# An antibody Fv against a TonB domain, edit by edit

The starting design is an antibody Fv lying across the strands and loops of a TonB C-terminal domain-containing protein from Burkholderia. Nothing here comes from an assay: structures and effects on binding are all model predictions.

Target: MPAATAGERPDDTTPHAMPDAGQTRVESPVSAAPAQPRFVAHPECALVTPDYPPQSLRTGEHGTALVELETDAAGRVIAARVVTGSGYPRLDAAAREAALASRCAPYLENGVRSPMRARVPITFNLDE

Starting design: VH: QITLKESGPTLVKPTQTLTLTCTVSGFSVSRYAVHWIRQPPGKALEWLGVIYYIDYKNYNAAFMSRLTITKDNSKNQVVLTMNNMDPVDTATYYCARTGGGGLLLAYWGQGTLVTVSS VL: DIQMTQSPSSLSASVGDRVTITCKASQDISNRLAWYQQKPGKAPKLLIYDTSTRYTGVPDRFSGSGYGTDFTFTISSLQPEDIATYFCQQTRITPLTFGQGTKLEIK

Structure prediction before any mutation:
């Protein structure tokens, strides 16, 4: 699957696929989760090695996909999309899958573990 | 041909800052990630961190508080800075480039031994 | 972090012998394991990646197998030039982690 260019900017603060159970932002004893995850410029993520598609190896396809991932409060990656493609759909699809399998350190906002969005590079290099 | 070469001091006193430069040829640091790895004498290799072409950096948590990796695209160089050196940091330091779209270290520099002692 | 435990720490074998080295990961790494050869004073040289795929130019006598947490590296017929230390590395996830090595001597 080519990673459809997400078409969205790195600084987009609009909520994406936020589960919205209505506008029930009530004042509770626990701060409500953010309406959208905050974008983190320098995430601490353990990146998983992508599977290099065999057809891409044979045809010499290479490059880097920039993948935007979302994590839950525990740092688990729950969504990923390619925001800047490698130039090759097969590589972009592999990059998205690698990002989904990756894990990040929990993001702390004012000392509280919070969901986040971040962008990570997934690179496909040729040996020669 | 792809080459990497580490340069910098070979003797550092405790508490001083180590600065090592990796100069690469046959590829551009503006297009490929470069890793730093060290090997204490007689011990296993230890990964220190990586810098990508988009200035994304990832450090081993054990060294993160005193480790900085930077690059200079125009000189095709990557620089390792490690603060507060201690005798246990005595090791051969390598820079390396990945191959095959992963964490596979296919190209290594020759390494430089850094000794930390009074 | 994923710890890599390698055994034996050293071994001695004759030219022509079959040599086997094992590597265990502390967590499931699927097939994401590489093997390196390191000669004294030199940087590691990549031999095998993804458990069993030989890197370019690596002789057929070098092979690997395994999955999950248990991996094996084999030299089918030991040659004089194979004297070295051999390391495994998990390539699944950062931080990169390495086995402590197996020093192979010929005799």
């Amino acid at each position: 699957m080519p990673a459809a260019t997400a078409g969205e900017r790195p600084d987009d603060t609009t909520p994406h696929a936020m589960p919205d159970a209505g506008q029930t932002r009530v004042e509770s004893p626990v701060s409500a989760a953010p309406a959208q995850p905050r974008f983190v410029a320098h995430p601490e993520c353990a990146l998983v090695t992508p599977d290099y598609p065999p057809q891409s190896l044979r045809t010499g396809e290479h490059g880097t996909a920039l993948v935007e991932l979302e994590t839950d409060a525990a740092g688990r990656v729950i969504a990923a999309r390619v925001v800047t493609g490698s130039g090759y759909p097969r590589l972009d699809a592999a990059a998205r899958e690698a990002a989904l399998a990756s894990r990040c350190a929990p993001y702390l906002e004012n000392g509280v573990r919070s969901p986040m969005r971040a962008r990570v590079p997934i690179t496909f290099n040729l040996d020669e | 041909q792809i080459t990497l070469k580490e340069s910098g001091p070979t003797l550092v006193k405790p508490t001083q800052t180590l600065t090592l430069t990796c100069t690469v040829s046959g590829f551009s640091v503006s297009r490929y990630a470069v890793h730093w790895i060290r090997q204490p004498p007689g011990k296993a290799l230890e990964w220190l961190g990586v810098i990508y072409y988009i200035d994304y950096k990832n450090y081993n948590a054990a060294f993160m508080s005193r480790l900085t990796i930077t690059k200079d695209n125009s000189k095709n160089q990557v620089v390792l800075t490690m603060n507060n050196m201690d005798p246990v940091d005595t090791a051969t330091y390598y820079c390396a480039r990945t191959g095959g779209g992963g964490l596979l270290l296919a190209y290594w520099g020759q390494g430089t031994l850094v000794t930390v002692s009074s | 972090d994923i710890q890599m435990t390698q055994s034996p720490s050293s071994l001695s074998a004759s030219v022509g012998d079959r040599v086997t080295i094992t590597c265990k990961a502390s967590q499931d790494i699927s097939n994401r394991l590489a093997w390196y050869q390191q000669k004294p004073g030199k940087a590691p040289k990549l031999l095998i990646y993804d458990t069993s795929t030989r890197y370019t130019g690596v002789p057929d006598r070098f092979s690997g197998s395994g999955y999950g947490t248990d991996f094996t590296f084999t030299i089918s017929s030991l040659q004089p030039e194979d004297i070295a230390t051999y390391f495994c590395q998990q390539t699944r996830i950062t931080p990169l982690t390495f086995g402590q090595g197996t020093k192979l001597e010929i005799k």

Binder residues are marked HC (heavy chain) or LC (light chain), and unmarked residues are the target's. Numbering runs sequentially along each chain.

CDR-H2 rests on a hydrophobic patch including P43, L47, V120 and P121. The LC follows the loop from A46 to D51, while CDR-H3 meets the target's tail at N125 and D127. Each mutant is built from, and compared with, the best design so far, called the template.

## The T49 loop and the tail

What happens with HC T98->Y and LC R32->I together?

Prediction: The mutant is predicted to bind worse. In the template, the threonine hydrogen-bonds to N125, and the arginine bonds to the P50 backbone and forms a salt bridge with D51. The mutant cannot be placed reliably, and either edit could be responsible.

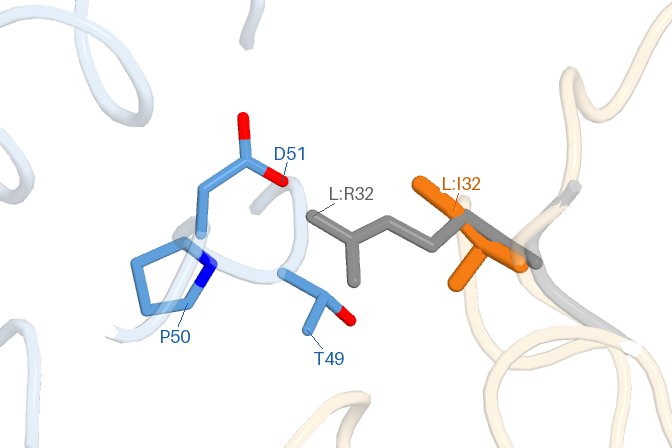
LC R32->I overlaid on the template's pose, with the old side chain gray, the new one orange, and target T49, P50 and D51 blue. Dashes in these pictures mark polar contacts in a single prediction; the text follows the consensus of the predictions, so the two can differ.

How does HC G99->V fare?

Prediction: It is predicted to bind far more tightly and becomes the template. Glycine only grazes N125 and D127, whereas valine rests against D127. The added packing, or a stiffer loop, may outweigh the hydrogen bonds to N125 that HC T98 and HC G101 give up.

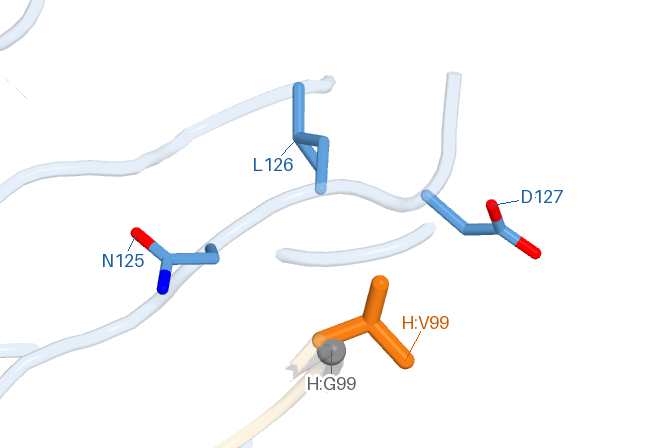
HC G99->V beside target N125, L126 and D127.

What does LC R92->I do?

Prediction: Predicted affinity is much lower. The arginine lies against V48 and hydrogen-bonds through its backbone to T49. Beta-branched isoleucine might disturb that pairing, but the mutant has no dependable pose to show it.

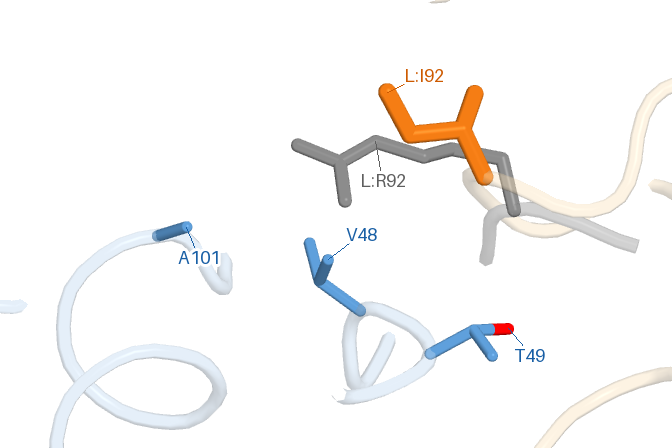
LC R92->I near target V48 and T49.

## CDR-H2 and CDR-H3

Does HC I54->L make a difference?

Prediction: The edit is computed to be strongly unfavorable. Isoleucine leans on P121, while leucine finds no lasting contact, and nearby HC Y56 trades L47 for L66 and R119. Moving the side chain's branch point seems to unsettle the packing in this version of the loop.

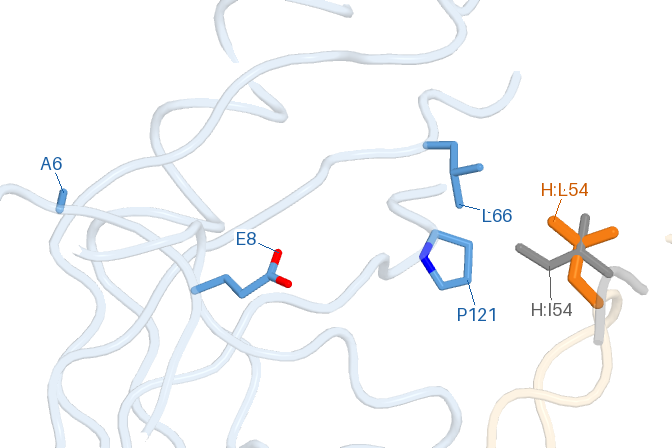
HC I54->L with target L66 and P121.

What about HC L103->Y?

Prediction: This edit is predicted to boost binding and is carried forward. Leucine just brushes T49, but the longer tyrosine hydrogen-bonds to the L47 backbone, plausibly thanks to its hydroxyl. Elsewhere, HC I54 gains contact with L66, HC T98 bonds to N125 again, and HC Y107 bonds to the E128 backbone.

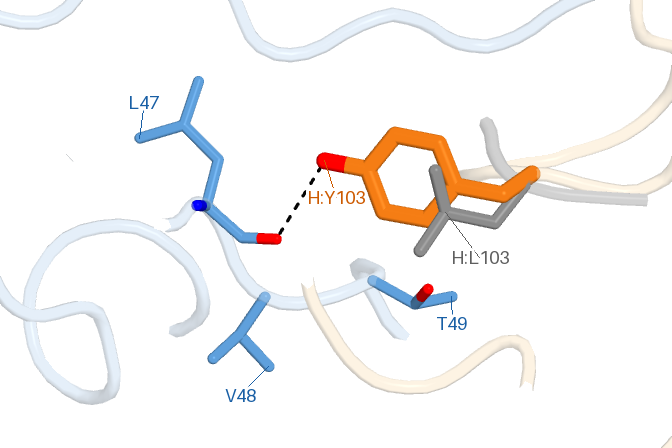
HC L103->Y alongside target L47, V48 and T49.

How does HC I54->L behave on this template?

Prediction: It is predicted to bind more weakly. Isoleucine now touches L66 and P121, and leucine holds neither steadily, which again suggests a poorer fit among these neighbors.

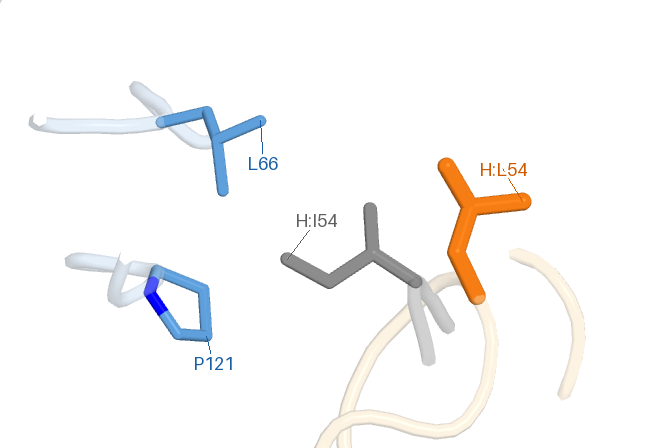
HC I54->L next to target L66 and P121.

What follows from pairing HC V99->Q with HC Y107->V?

Prediction: The pair is predicted to bind far worse. Glutamine preserves the packing against D127, but removing the tyrosine removes its hydrogen bonds to D127 and the E128 backbone. LC Y55 and LC T56 also let go of D127. Losing this polar network is a likely cause, though neither edit is tested alone.

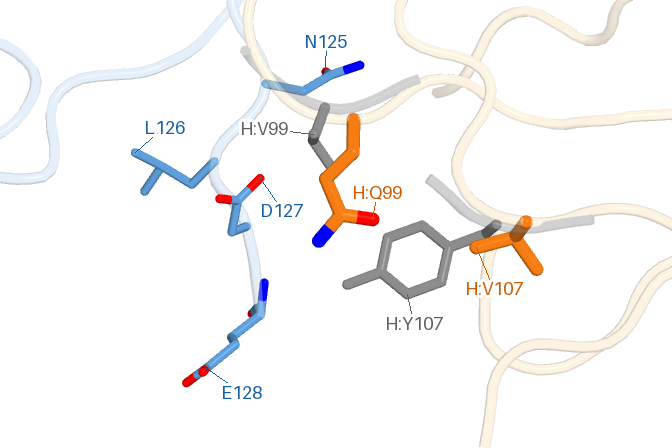
HC V99->Q and HC Y107->V by target N125 through E128.

## The patch around P121

How do HC Y52->V and HC Y56->W work out?

Prediction: Together they are predicted to diminish binding sharply. HC Y52 sits against P121, which the shorter valine hardly reaches. Tryptophan retains the contacts of HC Y56 with L47, V120 and P121 but misses P43. HC I54 also leaves P121, so thinner coverage of the patch may be the cost.

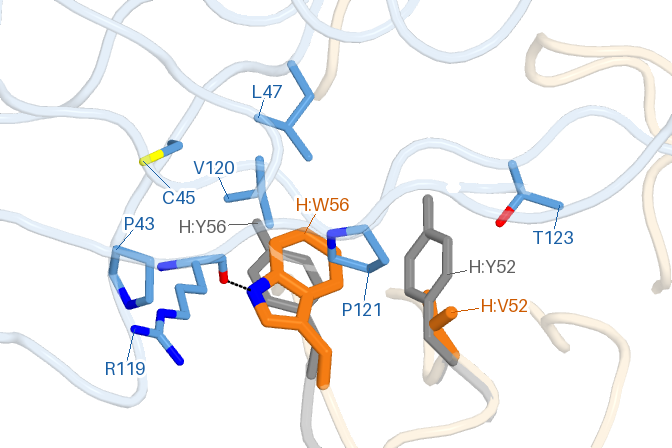
HC Y52->V and HC Y56->W among target P43, L47, V120, P121 and T123.

What is the effect of HC Y56->F?

Prediction: Predicted affinity is about the same, and the template stays. Either ring covers P43, L47, V120 and P121, so the hydroxyl appears dispensable here.

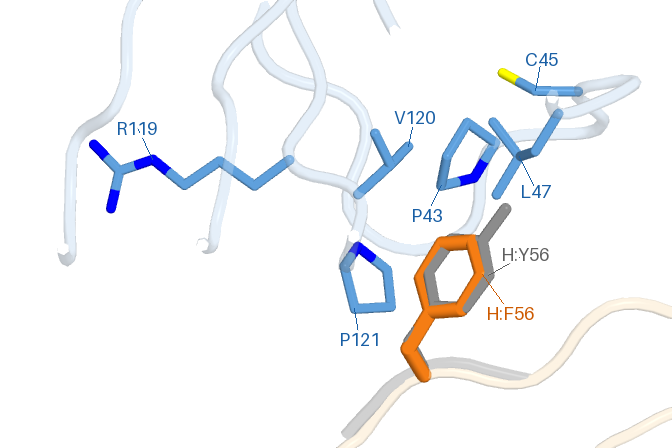
HC Y56->F facing target P43, L47, V120 and P121.

And if HC Y53->I accompanies HC Y56->F?

Prediction: The combination is predicted to bind better, and both edits enter the template. Isoleucine takes over the contact with T64, and phenylalanine keeps the whole patch. HC Y52 picks up L47, although other contacts with L66, N125 and E128 fade. Since phenylalanine alone is neutral, isoleucine appears to help in its company, but the contacts do not show why.

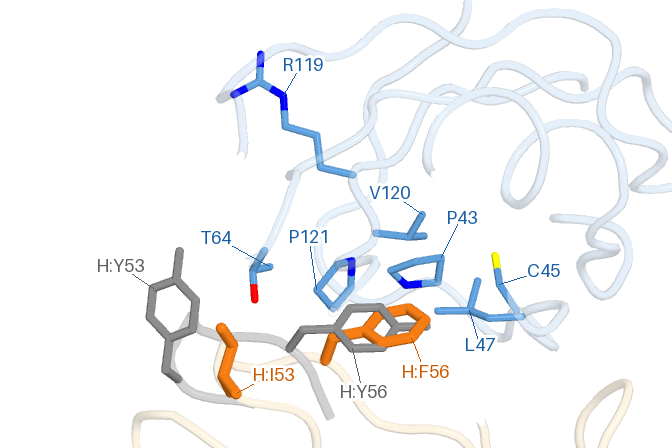
HC Y53->I and HC Y56->F with target P43, L47, T64 and P121.

## Polar contacts at C45, D127 and D51

What comes of HC N58->Q plus LC Y55->H?

Prediction: The pairing is computed to be unfavorable. Glutamine keeps asparagine's hydrogen bond to the C45 backbone and also touches L47, while HC Y52 and HC Y103 lose their packing there. Histidine still bonds to D127 but lacks tyrosine's close packing. Either crowding at L47 or a looser tail could explain the result.

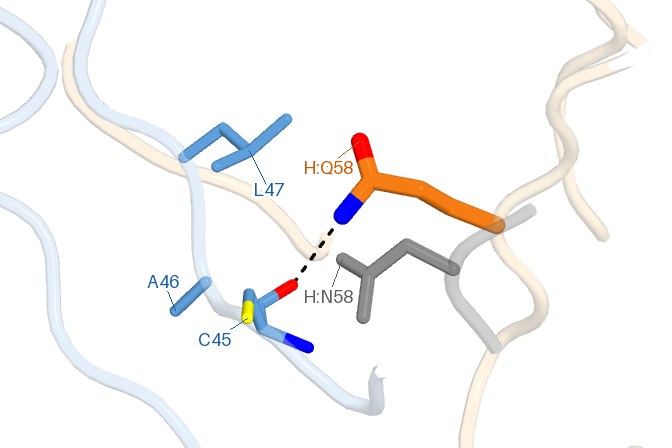
HC N58->Q beside target C45, A46 and L47.

Where does LC R32->F lead?

Prediction: The mutant is predicted to bind much more weakly. Arginine lies along T49, bonds to the P50 backbone and pairs with D51. No trustworthy pose emerges for phenylalanine, as in the earlier mutant with isoleucine here. This acidic spot probably prefers a positively charged hydrogen-bond donor.

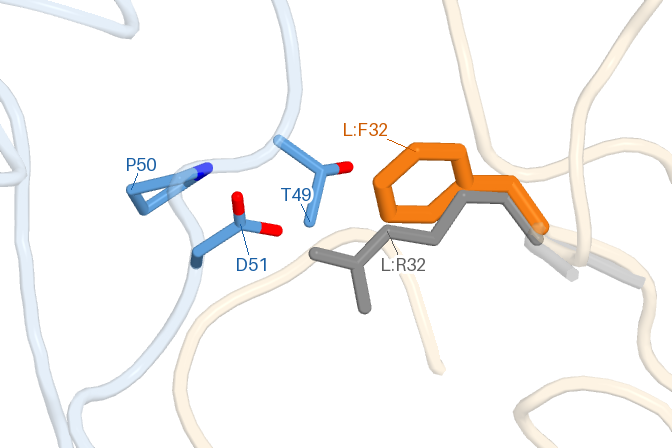
LC R32->F overlaid on the template's pose, near target T49, P50 and D51.

## The side chains around L47

What does the reversal HC F56->Y do?

Prediction: Predicted affinity is lower. Tyrosine keeps P43, V120 and P121, but both it and HC Y103 stop packing against L47. The hydroxyl, harmless earlier, seems harder to accommodate with HC I53 present.

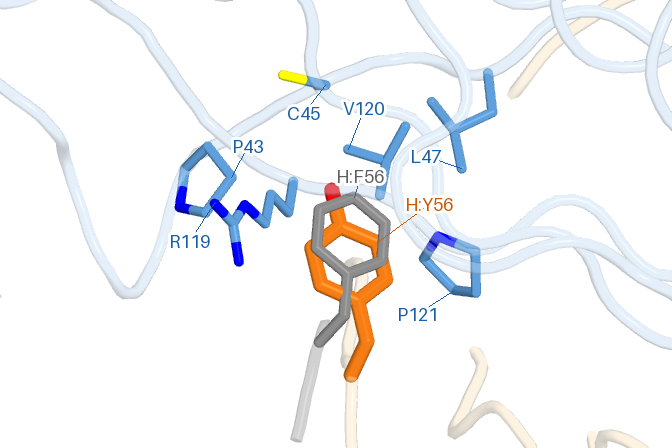
HC F56->Y amid target P43, L47, V120 and P121.

How about HC F56->I with HC G100->S?

Prediction: These edits are predicted to diminish binding greatly. Serine maintains glycine's backbone bond to N125, but of the ring's partners, P43, L47, V120 and P121, isoleucine retains only the last. HC Y103 also loses L47. The missing ring is the likelier cause, though serine's effect is not isolated.

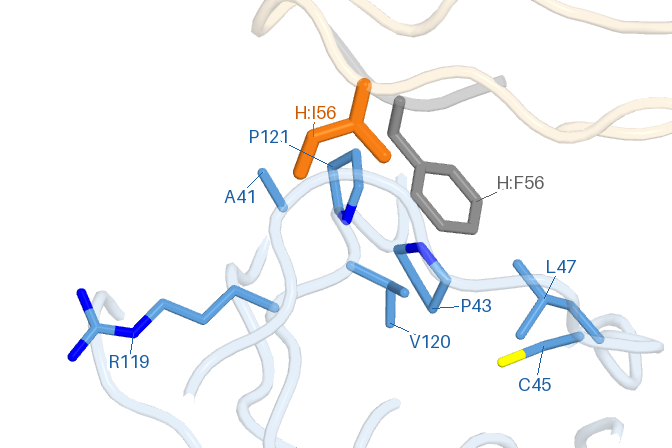
HC F56->I with target P43, L47, V120 and P121.

What if HC F56->I comes with HC N58->W?

Prediction: This mutant is predicted to bind far worse. Isoleucine again reaches only P121. Tryptophan spreads over the vacated patch and keeps the bond to the C45 backbone, but the pose shifts, and HC Y52 and HC Y103 lose L47. Covering the same residues from another position is apparently no substitute.

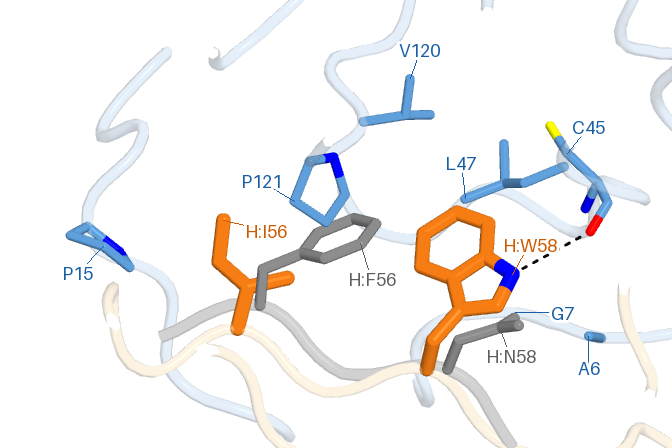
HC F56->I and HC N58->W near target C45, L47, V120 and P121, with the old binder overlaid on the new pose.

## E128 and the strands

Does HC R97->N matter?

Prediction: It is computed to be highly unfavorable. Arginine only skims E128, and asparagine makes no stable contact, so the contacts explain little. The positive charge may complement the acidic tail, or arginine may support the shape of CDR-H3.

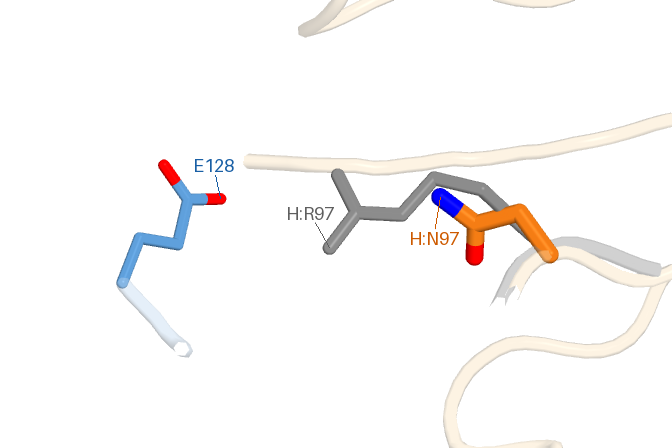
HC R97->N and target E128.

What results from HC I53->V with HC I54->L?

Prediction: The mutant is predicted to bind more tightly and becomes the template. HC position 53 moves its contact from T64 to P121, while HC position 54 goes from resting on P121 to grazing it and L66. HC R97 gains a bond to the E128 backbone and HC Y103 meets T49, though HC Y52 leaves P121 and LC T91 loses its bond to T49. Leucine alone is unfavorable on earlier templates, so its effect may depend on its neighbors.

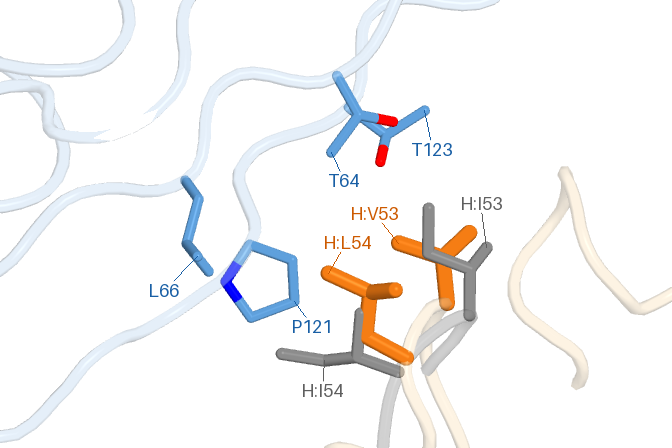
HC I53->V and HC I54->L by target T64, L66, P121 and T123.

## The whole interface

That last mutant is the best design overall, with a confidently modelled interface and predicted affinity far above the start. It carries HC Y53->V, HC I54->L, HC Y56->F, HC G99->V and HC L103->Y.

Final design: VH: QITLKESGPTLVKPTQTLTLTCTVSGFSVSRYAVHWIRQPPGKALEWLGVIYVLDFKNYNAAFMSRLTITKDNSKNQVVLTMNNMDPVDTATYYCARTVGGGYLLAYWGQGTLVTVSS VL: DIQMTQSPSSLSASVGDRVTITCKASQDISNRLAWYQQKPGKAPKLLIYDTSTRYTGVPDRFSGSGYGTDFTFTISSLQPEDIATYFCQQTRITPLTFGQGTKLEIK

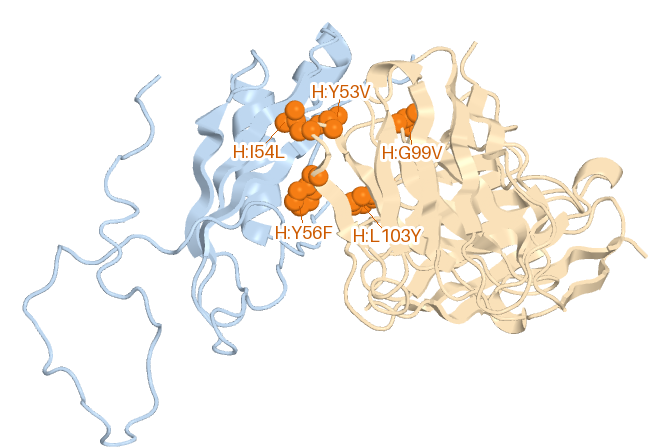
The final complex, with the target pale blue, the binder pale orange, and side chains that differ from the start as orange spheres.

On the hydrophobic patch, the predictions favor phenylalanine at HC 56, with HC Y52 beside L47 and HC N58 bonding to the C45 backbone. Mutants with isoleucine or tryptophan at HC 56 fare poorly, though each carries another edit. HC 53 and HC 54 suit aliphatic side chains, best judged as a pair.

Along the target's loop, they favor tyrosine at HC 103 to reach the L47 backbone, and arginines at LC 32 and LC 92 against D51 and T49. At the acidic tail, they favor a compact valine at HC 99, arginine at HC 97, and hydrogen-bonding tyrosines at HC 107 and LC 55.

The predictions argue against replacing those arginines with uncharged residues, pulling the aromatic rings off L47, or thinning the hydrogen bonds around D127.